# Substitutions at the interface between a minibinder and a bacterial lipoprotein

The target is the ABC-type transport auxiliary lipoprotein component domain-containing protein from Pseudomonadota.

Target sequence: MLNKKYKTPSFALFPRRTISRLTLLSMLIGLTACSSSPTPNYYTLTPKITPLISATNIRMIEVLPVGLPDRLNRIPMVLQEISGKSNVLDNERWTSILASELRDGLSAGLQQKLGAVDRYNSGVRGSGVSYRIATDFSHFDIVDQPSTNLLMGPIDRKIEVAVAWTIKPDNPSRALTQMNTQNLQLSCRMTFTDIVATDGNKIQAIVDASRQSLNQVINAVAASVVAVESKTKVNRPDVVCF

Starting binder sequence: DNIYERAARQLFEIYAQAADGDRRLRRRFRRLLRRFLRELRRRRRRGASEEDLDRLFFAFVQRIYEAGQRWANQ

The predicted pose of the binder on its target:
């Protein structure tokens, strides 16, 4: 017979000296609190495969390590306020140090857009011209300014990018084209912002905007490679070359 | 490591990561890599020239590129 009244006394885990049971419960609660650190989330800037088709021959590129200010070059995401305050997120992270994410994303995007192979770290030469690409970001900032003025509305969250790059044609050691390889180096820069969507998940919106920002750089750098190859000017209003 | 093996693994990692969320495409890239590495090692044991290994490598690159393009066009 399961009587609630009898069942309650059957839990005689409350002896007359019950203070020790409350102390044990308090210790158990403290132990669980100490072990409850959240698992970090990791995100990549490597773009998804997109169709950009026209190449009949595989190009050779070499995407050098990307320059990035030390303040940004870390695994945790850094959110900047206009005041100069930085919020380093403990649990929202890139899959690698940000300069490496940018280099790998740039390489992946350029290989797809140009129909190219990146020879970085492998030493594969191929038989054609190789384009050496040096890229320096002075800004790749996630600006996240909390609104403090209802009349002005919320300040939009954005990615601010300032980047410069050089394209240098390089003579393959196994080609017969040495005498026609004195192409000039091209140096370019661009500055832009991308709006981060304010609906939905904040961090995913930041990642999506960061990928879109990197994709704009990929497109500009790819156009620069084609311009060097064709000995033409870069025809993009947002890019300045010399 | 052999330069062609390093280059092929780097290319695979980039394309496999770019194929995030598509298990079949990643498996196809992995099969292409495995086939290339077997043939690369076989030809190196036979003393194949660097020119022969270049041709083998760029044929592998072309197959990776074509697989990615077919997927993107679906």
């Amino acid at each position: 017979m399961l009587n609630k009244k009898y069942k309650t006394p059957s839990f005689a885990l409350f002896p007359r000296r019950t203070i020790s049971r409350l102390t044990l419960l308090s210790m158990l609660i403290g132990l669980t609190a100490c072990s409850s650190s959240p698992t970090p989330n990791y995100y990549t800037l490597t773009p998804k495969i997109t169709p950009l088709i026209s190449a009949t021959n595989i190009r050779m590129i070499e995407v050098l390590p990307v320059g990035l200010p030390d303040r940004l070059n870390r695994i945790p995401m850094v959110l900047q306020e206009i005041s100069g305050k930085s919020n380093v997120l403990d649990n929202e992270r890139w899959t690698s140090i940000l300069a490496s994410e940018l280099r790998d994303g740039l390489s992946a995007g350029l290989q797809q857009k140009l129909g190219a192979v990146d020879r970085y770290n492998s030493g594969v030469r191929g038989s054609g011209v190789s384009y050496r690409i040096a890229t320096d970001f002075s800004h790749f900032d996630i600006v996240d300014q909390p609104s403090t003025n209802l009349l002005m509305g919320p300040i939009d969250r954005k990615i601010e990018v300032a980047v410069a790059w050089t394209i240098k044609p390089d003579n393959p050691s196994r080609a017969l084209t040495q005498m026609n390889t004195q192409n000039l180096q091209l140096s370019c820069r661009m500055t832009f912002t991308d709006i981060v969507a304010t609906d939905g998940n904040k961090i995913q919106a930041i990642v999506d905007a960061s990928r879109q920002s990197l994709n704009q750089v990929i497109n500009a750098v790819a156009a620069s490679v084609v311009a060097v190859e064709s000995k033409t000017k870069v025809n993009r209003p947002d890019v300045v070359c010399f | 490591d052999n330069i062609y093996e390093r280059a092929a693994r780097q290319l695979f990692e980039i394309y496999a990561q770019a194929a995030d969320g598509d298990r079949r495409l990643r498996r196809r890239f992995r099969r292409l890599l495995r086939r290339f590495l077997r043939e690369l090692r076989r030809r190196r044991r036979r003393g194949a020239s660097e020119e022969d290994l270049d041709r083998l490598f760029f044929a592998f690159v072309q197959r990776i590129y074509e697989a990615g393009q077919r997927w993107a066009n679906q």

All structures and outcomes here are computed rather than measured, with each effect judged by comparing predicted interfaces.

## Around target I58 and V117

How does predicted binding shift, if at all, when the starting binder takes the substitutions D20E and F58L?

Result: It shifts far downward. Binder F58, in helix 3, originally rests against target I58, M60, V124 and G126, while binder D20, in a loop, forms a salt bridge with target K48. The mutant cannot be placed reliably on the target. Leucine may be too small to cover the largely nonpolar patch, but the two substitutions are not separated. The starting design remains the baseline.

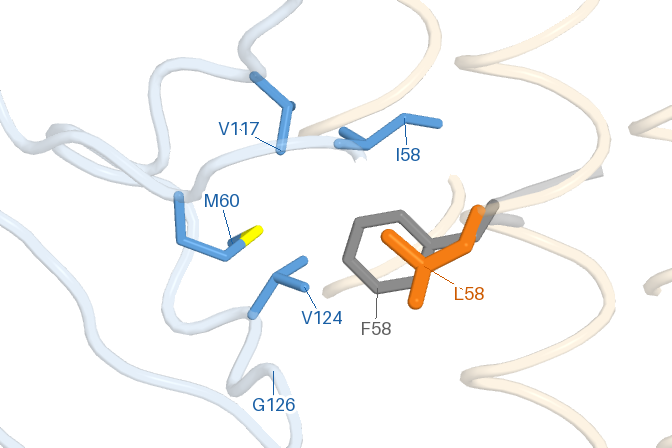
F58L, with the old side chain in gray, the new one in orange, and target I58, M60, V117, V124 and G126 in blue. Only one of the repeated predictions is pictured each time, with dashes for its possible hydrogen bonds; the description keeps to bonds found in a majority of the models.

Would Q62R with Y65F give a better predicted binder than the baseline?

Result: Yes, a better one. In binder helix 3, Q62 only grazes target I58, whereas R62 lies against it. Binder F65 keeps the tyrosine's contact with target G115 and also reaches I58. Arginine's long hydrocarbon stem and the less polar ring may both help bury that isoleucine. Both substitutions enter the baseline.

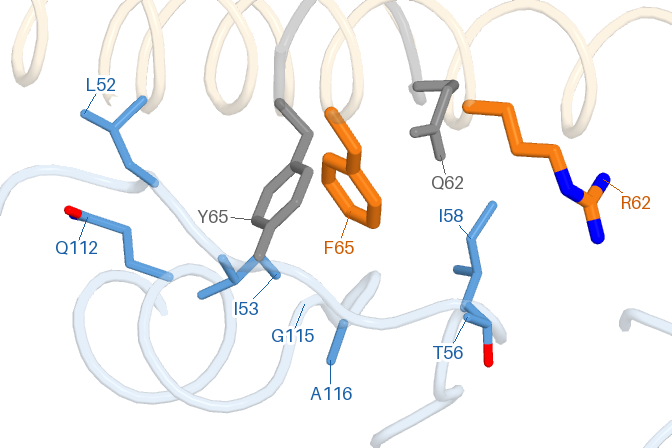
Y65F and Q62R beside target L52, T56, I58 and G115.

Should I expect A18G, F58D, F65W and A72R to boost binding?

Result: No, expect a steep decline. In the baseline, binder A18 meets target I49, binder F58 and F65 share target I58, and binder A72 has no lasting partner. No dependable complex emerges for the mutant. A charged aspartate in the nonpolar site of F58 is a plausible cause, though the other substitutions may contribute. None is kept.

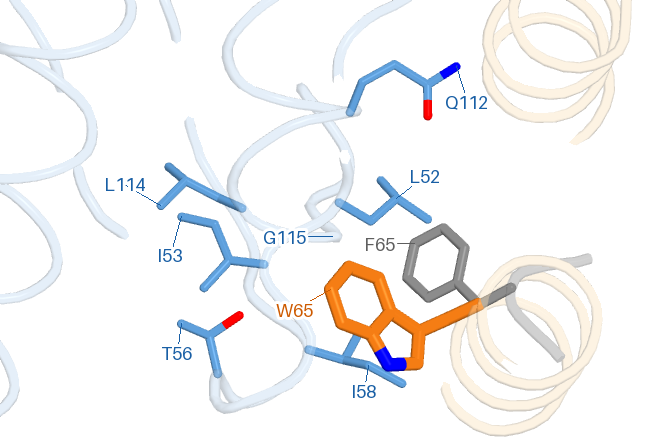
F65W near target L52, I58, L114 and G115.

Do A18V, V61K and W71V push the modelled affinity up or down?

Result: Far down, so the baseline stands. Binder V61 sits against target I58 and V117, binder A18 meets target I49, and binder W71 has no steady contact. The mutant's position on the target is uncertain. Burying a lysine among hydrophobic residues could be costly, as could crowding position 18 with a branched side chain.

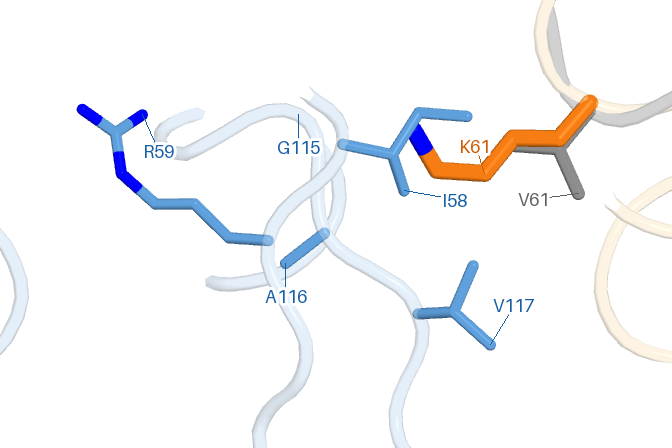
V61K laid onto the earlier design's pose, near target I58, G115, A116 and V117.

After Y15L, E51I and D54S, does predicted binding go down?

Result: Yes, it goes down. Binder L15, in helix 1, leans on target Q112, which the tyrosine only brushes. In binder helix 3, position 51 stays out of steady contact, position 54 trades a faint touch on target G126 for one on R125, and F65 gains target Q111. These contacts do not explain the decline. The mutant is dropped.

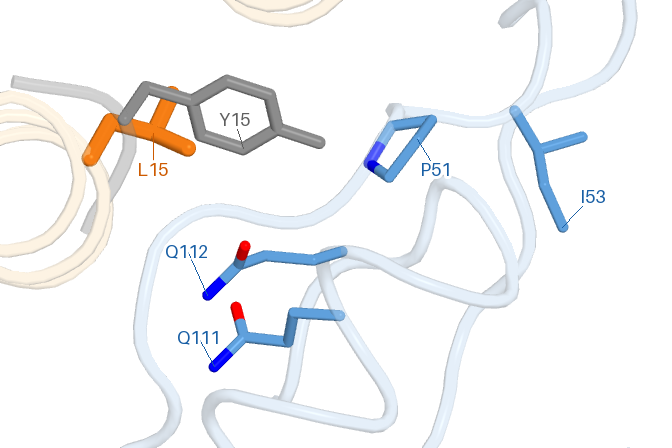
Y15L with target P51, I53, Q111 and Q112.

How does computed binding shift, if at all, with V61W alone?

Result: It shifts downward. The tryptophan retains the valine's partners, target I58 and V117, adds G115 and A116, and hydrogen-bonds to the A116 backbone. Other binder residues gain contacts too, but binder F65 loses target I58 as it picks up L52. The bulky ring may displace its neighbour, a reminder that added contacts need not improve a design. V61 stays.

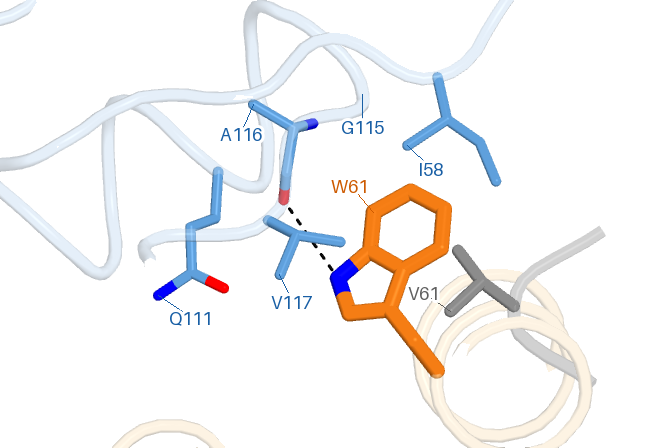
V61W among target I58, G115, A116 and V117.

Would L11Y give a better predicted binder than the baseline?

Result: Yes, a better one. Binder L11, in helix 1, hardly reaches target Q111, while the longer tyrosine settles against target V117. Binder F58 also gains target V117, binder F65 gains target A55, and binder R62 hydrogen-bonds to the backbone of target T56. The ring seems to fill space beside the target strand and help seat helix 3. L11Y is carried forward.

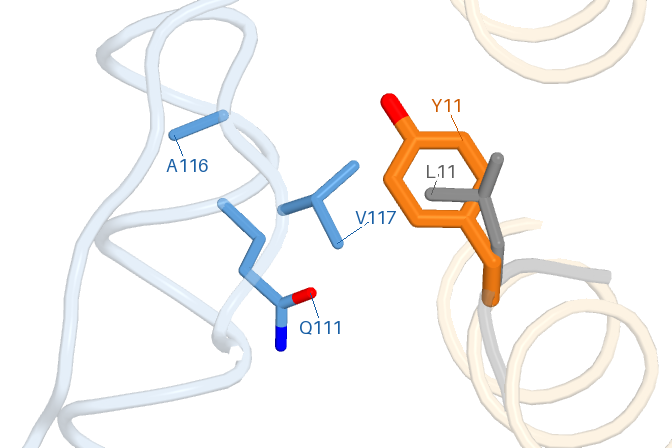
L11Y beside target Q111, A116 and V117.

## The target's I49 loop and neighbouring helix

Should I expect A72V to boost binding?

Result: No, expect a decline. Near the end of binder helix 3, A72 only skims target L52, whereas valine engages target I49, T50 and P51. Binder Q69 gains a hydrogen bond to the target T50 backbone, but binder I14 loses target Q112 and binder F65 loses target A55. The local gain may cost fit elsewhere in this baseline, which keeps A72.

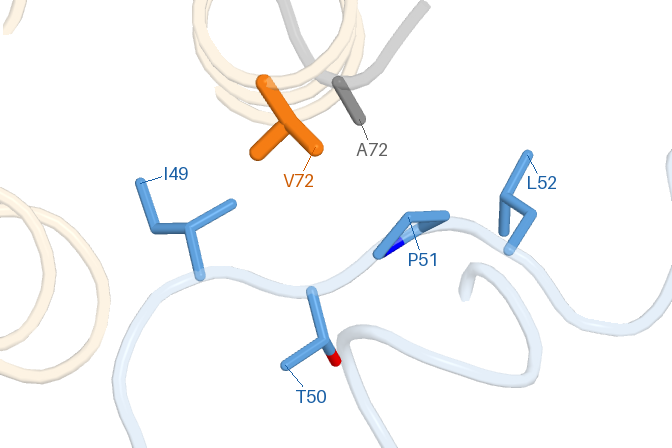
A72V alongside target I49, T50, P51 and L52.

Do I14V, A18G and D54E move the predicted affinity up or down?

Result: Up, and all three join the baseline. Binder V14 keeps target A108 but gives up Q111 and Q112. Where binder A18 makes only light contact, G18 forms a backbone-to-backbone hydrogen bond with target I49, and binder Y15 and F29 close around that isoleucine. Binder E54 replaces the aspartate's faint contacts with a hydrogen bond to the target G126 backbone. Glycine may allow a closer approach and glutamate a longer reach, but neither effect is isolated.

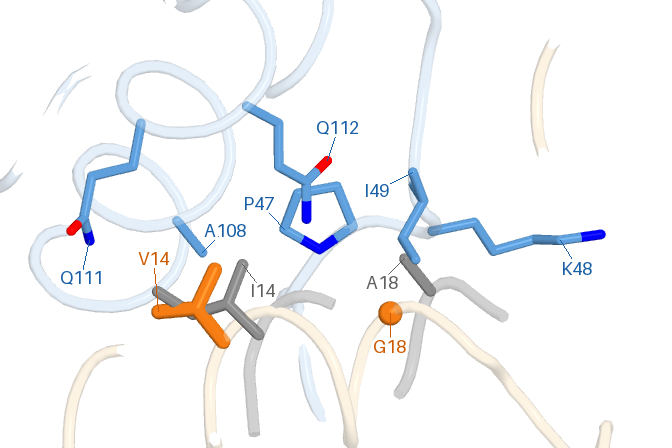
I14V and A18G with target I49, A108, Q111 and Q112.

Does modelled binding fall after D20G, Q69E and A72H?

Result: Yes, it falls. Binder G20 gives up the salt bridge to target K48. Binder E69 keeps the glutamine's hydrogen bond to the target L52 backbone but loses the one to T50, perhaps because a carboxylate cannot donate. Binder H72 adds a hydrogen bond to the backbone of target I49, while binder W71 loses its contact with that residue. The cost cannot be assigned to one substitution, and the baseline is unchanged.

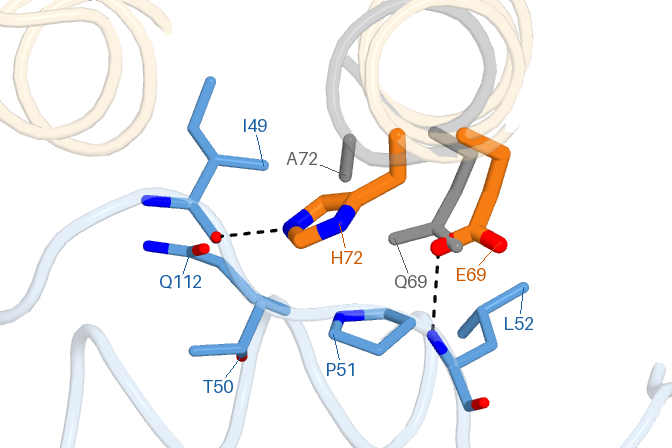
Q69E and A72H along target I49, T50, P51 and L52.

How does predicted binding shift, if at all, with I3K, V14I, V61A and G68A?

Result: It stays about level. Binder K3 hydrogen-bonds to the backbone of target G123, binder I14 regains target Q112, and binder A68 lightly meets target I49 and L52. However, binder A61 draws back from target I58 and V117, binder Y15 loses target I49, and binder Q69 loses its hydrogen bonds to the loop. Gains and losses may cancel. The mutant is not adopted.

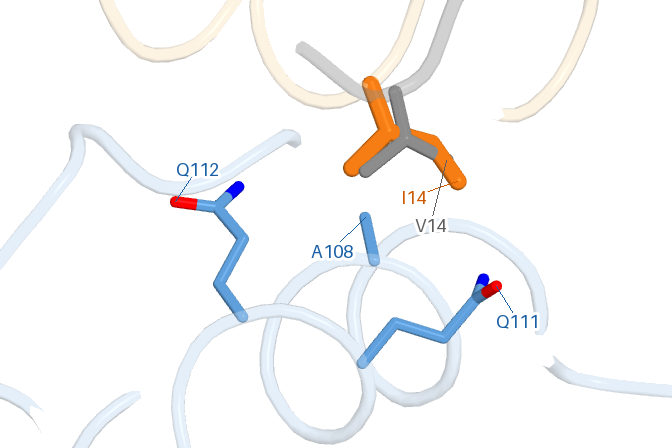
V14I facing target A108, Q111 and Q112.

## Across the face, from target V124 to I49

Would A7Y, Y11R and F57L make a better predicted binder?

Result: No, a far worse one. In the baseline, binder Y11 and F57 both cover target V117, F57 also covers target V124, and binder A7 lies at the edge of target S122 and V124. The mutant finds no convincing placement. Replacing both rings, one with a charged side chain, probably disrupts this hydrophobic cluster, and tyrosine may crowd position 7. All three are discarded.

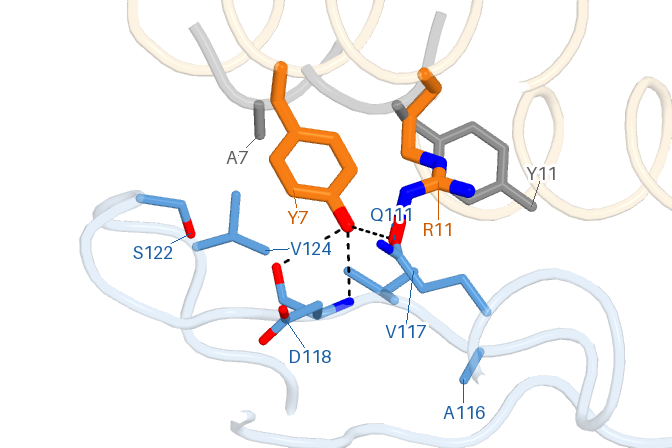
A7Y and Y11R near target V117, D118, S122 and V124.

Should I expect stronger binding from Y15E, G18Q and F65V?

Result: No, expect a decline. In the baseline, binder Y15 and G18 hold target I49, and binder F65 lies against target L52, I58 and G115. The mutant docks differently: its E15 forms a salt bridge with target R189, its Q18 brushes that arginine, and its V65 meets target S138. Losing aromatic surface while enlarging position 18 may make the original site less favorable. The baseline stays.

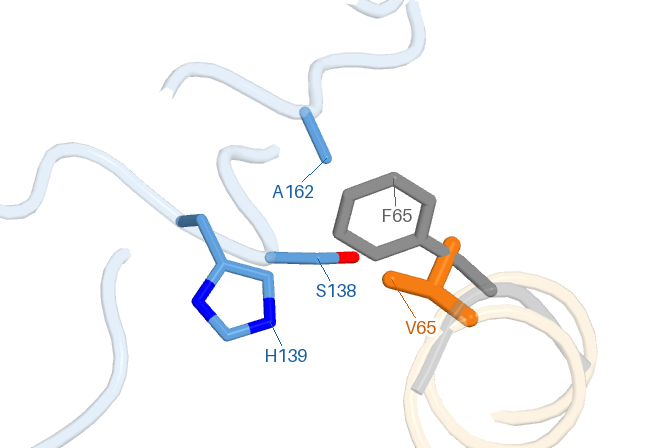
F65V with the old binder laid onto the new pose, near target S138, H139 and A162.

Do Q17N, L25V, W71Y and A72V push the computed affinity up or down?

Result: Up, making this mutant the baseline. Binder V72 adds target I49 to the alanine's contacts with T50 and P51, binder Y71 keeps target I49, and binder V14 gains target Q112. Binder N17 loses the glutamine's hydrogen bond to target T46, and binder V25 loses a marginal touch on target I49. Since A72V alone fares worse in an earlier baseline, its effect may depend on its surroundings, such as the smaller ring at 71 or glycine at 18.

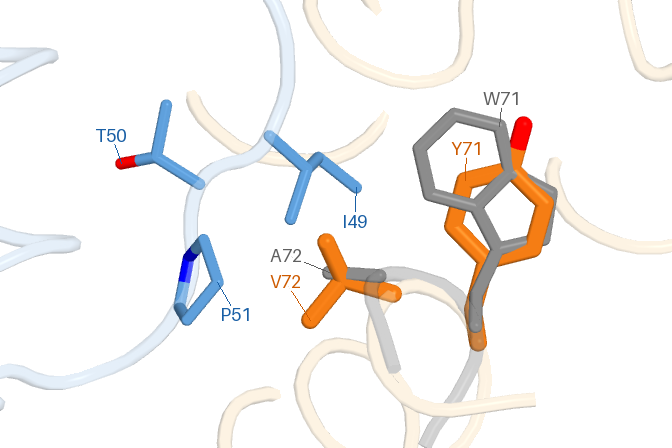
A72V and W71Y beside target I49, T50 and P51.

After Y15F, V61A and G68A, does predicted binding go down?

Result: No, it goes up instead. Binder F15 trades target I49 for Q111 while keeping Q112. Binder A61 keeps target I58 but releases V117, and binder A68 only grazes target I49 and L52. Binder V14 gains target Q111, and binder R62 regains target I58 and the T56 backbone. Both alanines also appear in an earlier neutral mutant, which points toward Y15F, although the backgrounds differ. All three are kept.

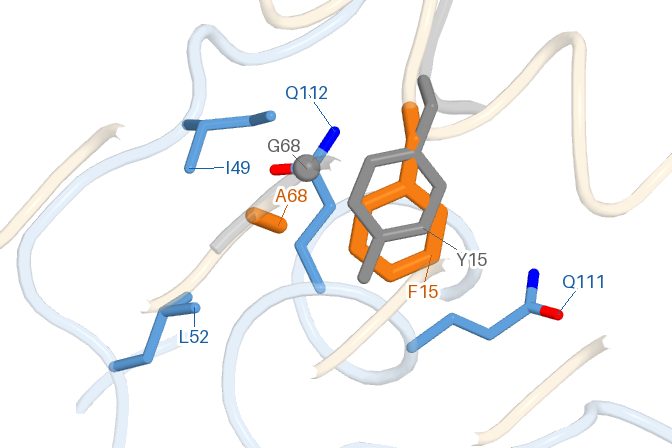
Y15F and G68A with target I49, L52, Q111 and Q112.

## The polar rim and the patch around target M60

How does modelled binding shift, if at all, with D20A?

Result: It hardly shifts. The binder loop loses its salt bridge to target K48, and the alanine finds no partner, while binder E54 settles against target G126. Exposed salt bridges compete with water and often contribute little, which may be the case here. The baseline retains D20.

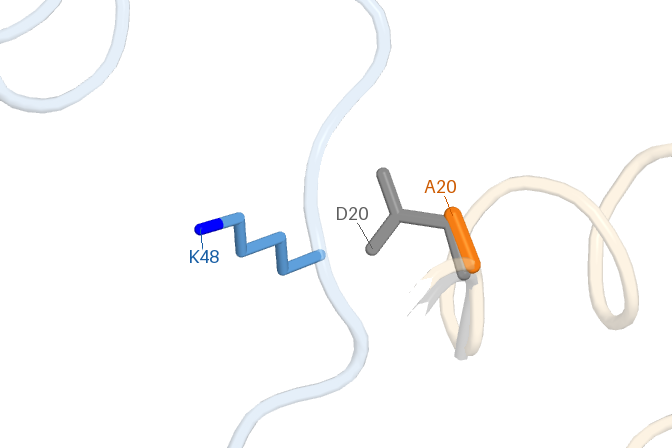
D20A near target K48.

Would I3K, Q10K and Q69E give a better predicted binder?

Result: No, a roughly equivalent one. In binder helix 1, K3 turns a faint contact with target G123 into a closer one with a backbone hydrogen bond, and K10 just reaches target Y120, where the glutamine has no partner. Binder E69 rests on target L52 as Q69 does. These positions seem tolerant of charge in this baseline, but nothing is carried forward.

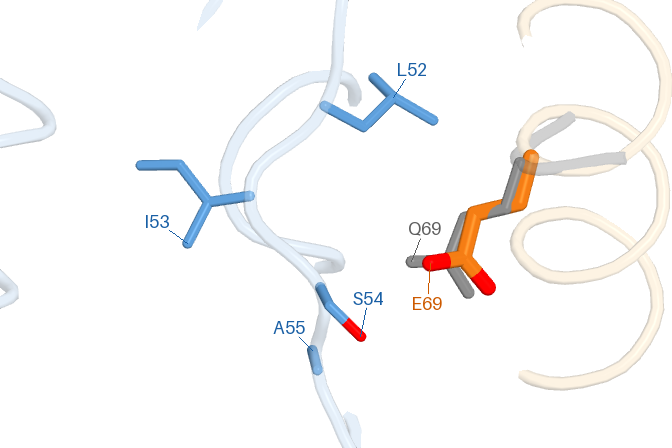
Q69E beside target L52, I53, S54 and A55.

Should I expect I3K, Y11F, F58L and R70E to boost binding?

Result: No, expect a decline. Binder L58 keeps only target I58, losing M60, V117, V124 and G126, and binder V14 loses target Q111 and Q112. Binder F11 still meets target V117, position 70 stays off the interface, and binder K3 and E54 gain contacts along the target loop from G123 to S127. The uncovered hydrophobic patch is the likeliest cause, though F58L is not tested alone. The baseline is retained.

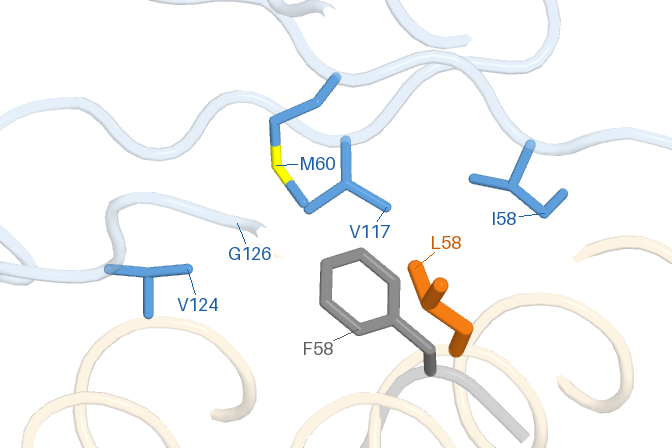
F58L among target I58, M60, V117, V124 and G126.

## The whole interface

The best design is the baseline reached with Y15F, V61A and G68A, and it is predicted to bind far better than the start. It also carries L11Y, I14V, Q17N, A18G, L25V, D54E, Q62R, Y65F, W71Y and A72V.

Final binder sequence: DNIYERAARQYFEVFANGADGDRRVRRRFRRLLRRFLRELRRRRRRGASEEDLERLFFAFARRIFEAAQRYVNQ

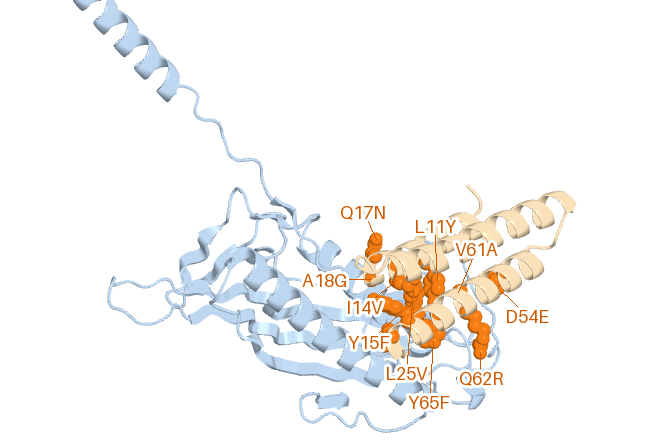
The final complex, with the target in pale blue, the binder in pale orange, and side chains that differ from the start as orange spheres.

What does this target want from a binder?

The predictions favor aromatic side chains over the target's hydrophobic strands and adjoining loops. Binder Y4, Y11, F57 and F58 together cover target I58, M60, V117 and V124, while binder F65 spans target L52, A55, I58, L114 and G115. Only tyrosine at 11 shows its benefit as a lone substitution.

Around these rings, the favored designs have small or nonpolar residues. Binder V14 and F15 face the target helix, binder G18 bonds to the backbone of target I49, and binder F29 and V72 flank that isoleucine, though valine at 72 succeeds only in combination. Alanine or valine suits binder position 61. At the edges, the long side chains of binder E54 and R62 reach the target backbone, whereas the salt bridge from binder D20 appears dispensable.

The predictions argue against tryptophan at binder position 61. Less directly, because the substitutions come in groups, they also argue against shrinking the rings at 57, 58 or 65, enlarging position 18 beyond alanine, or placing a charge at 11, 15, 58 or 61.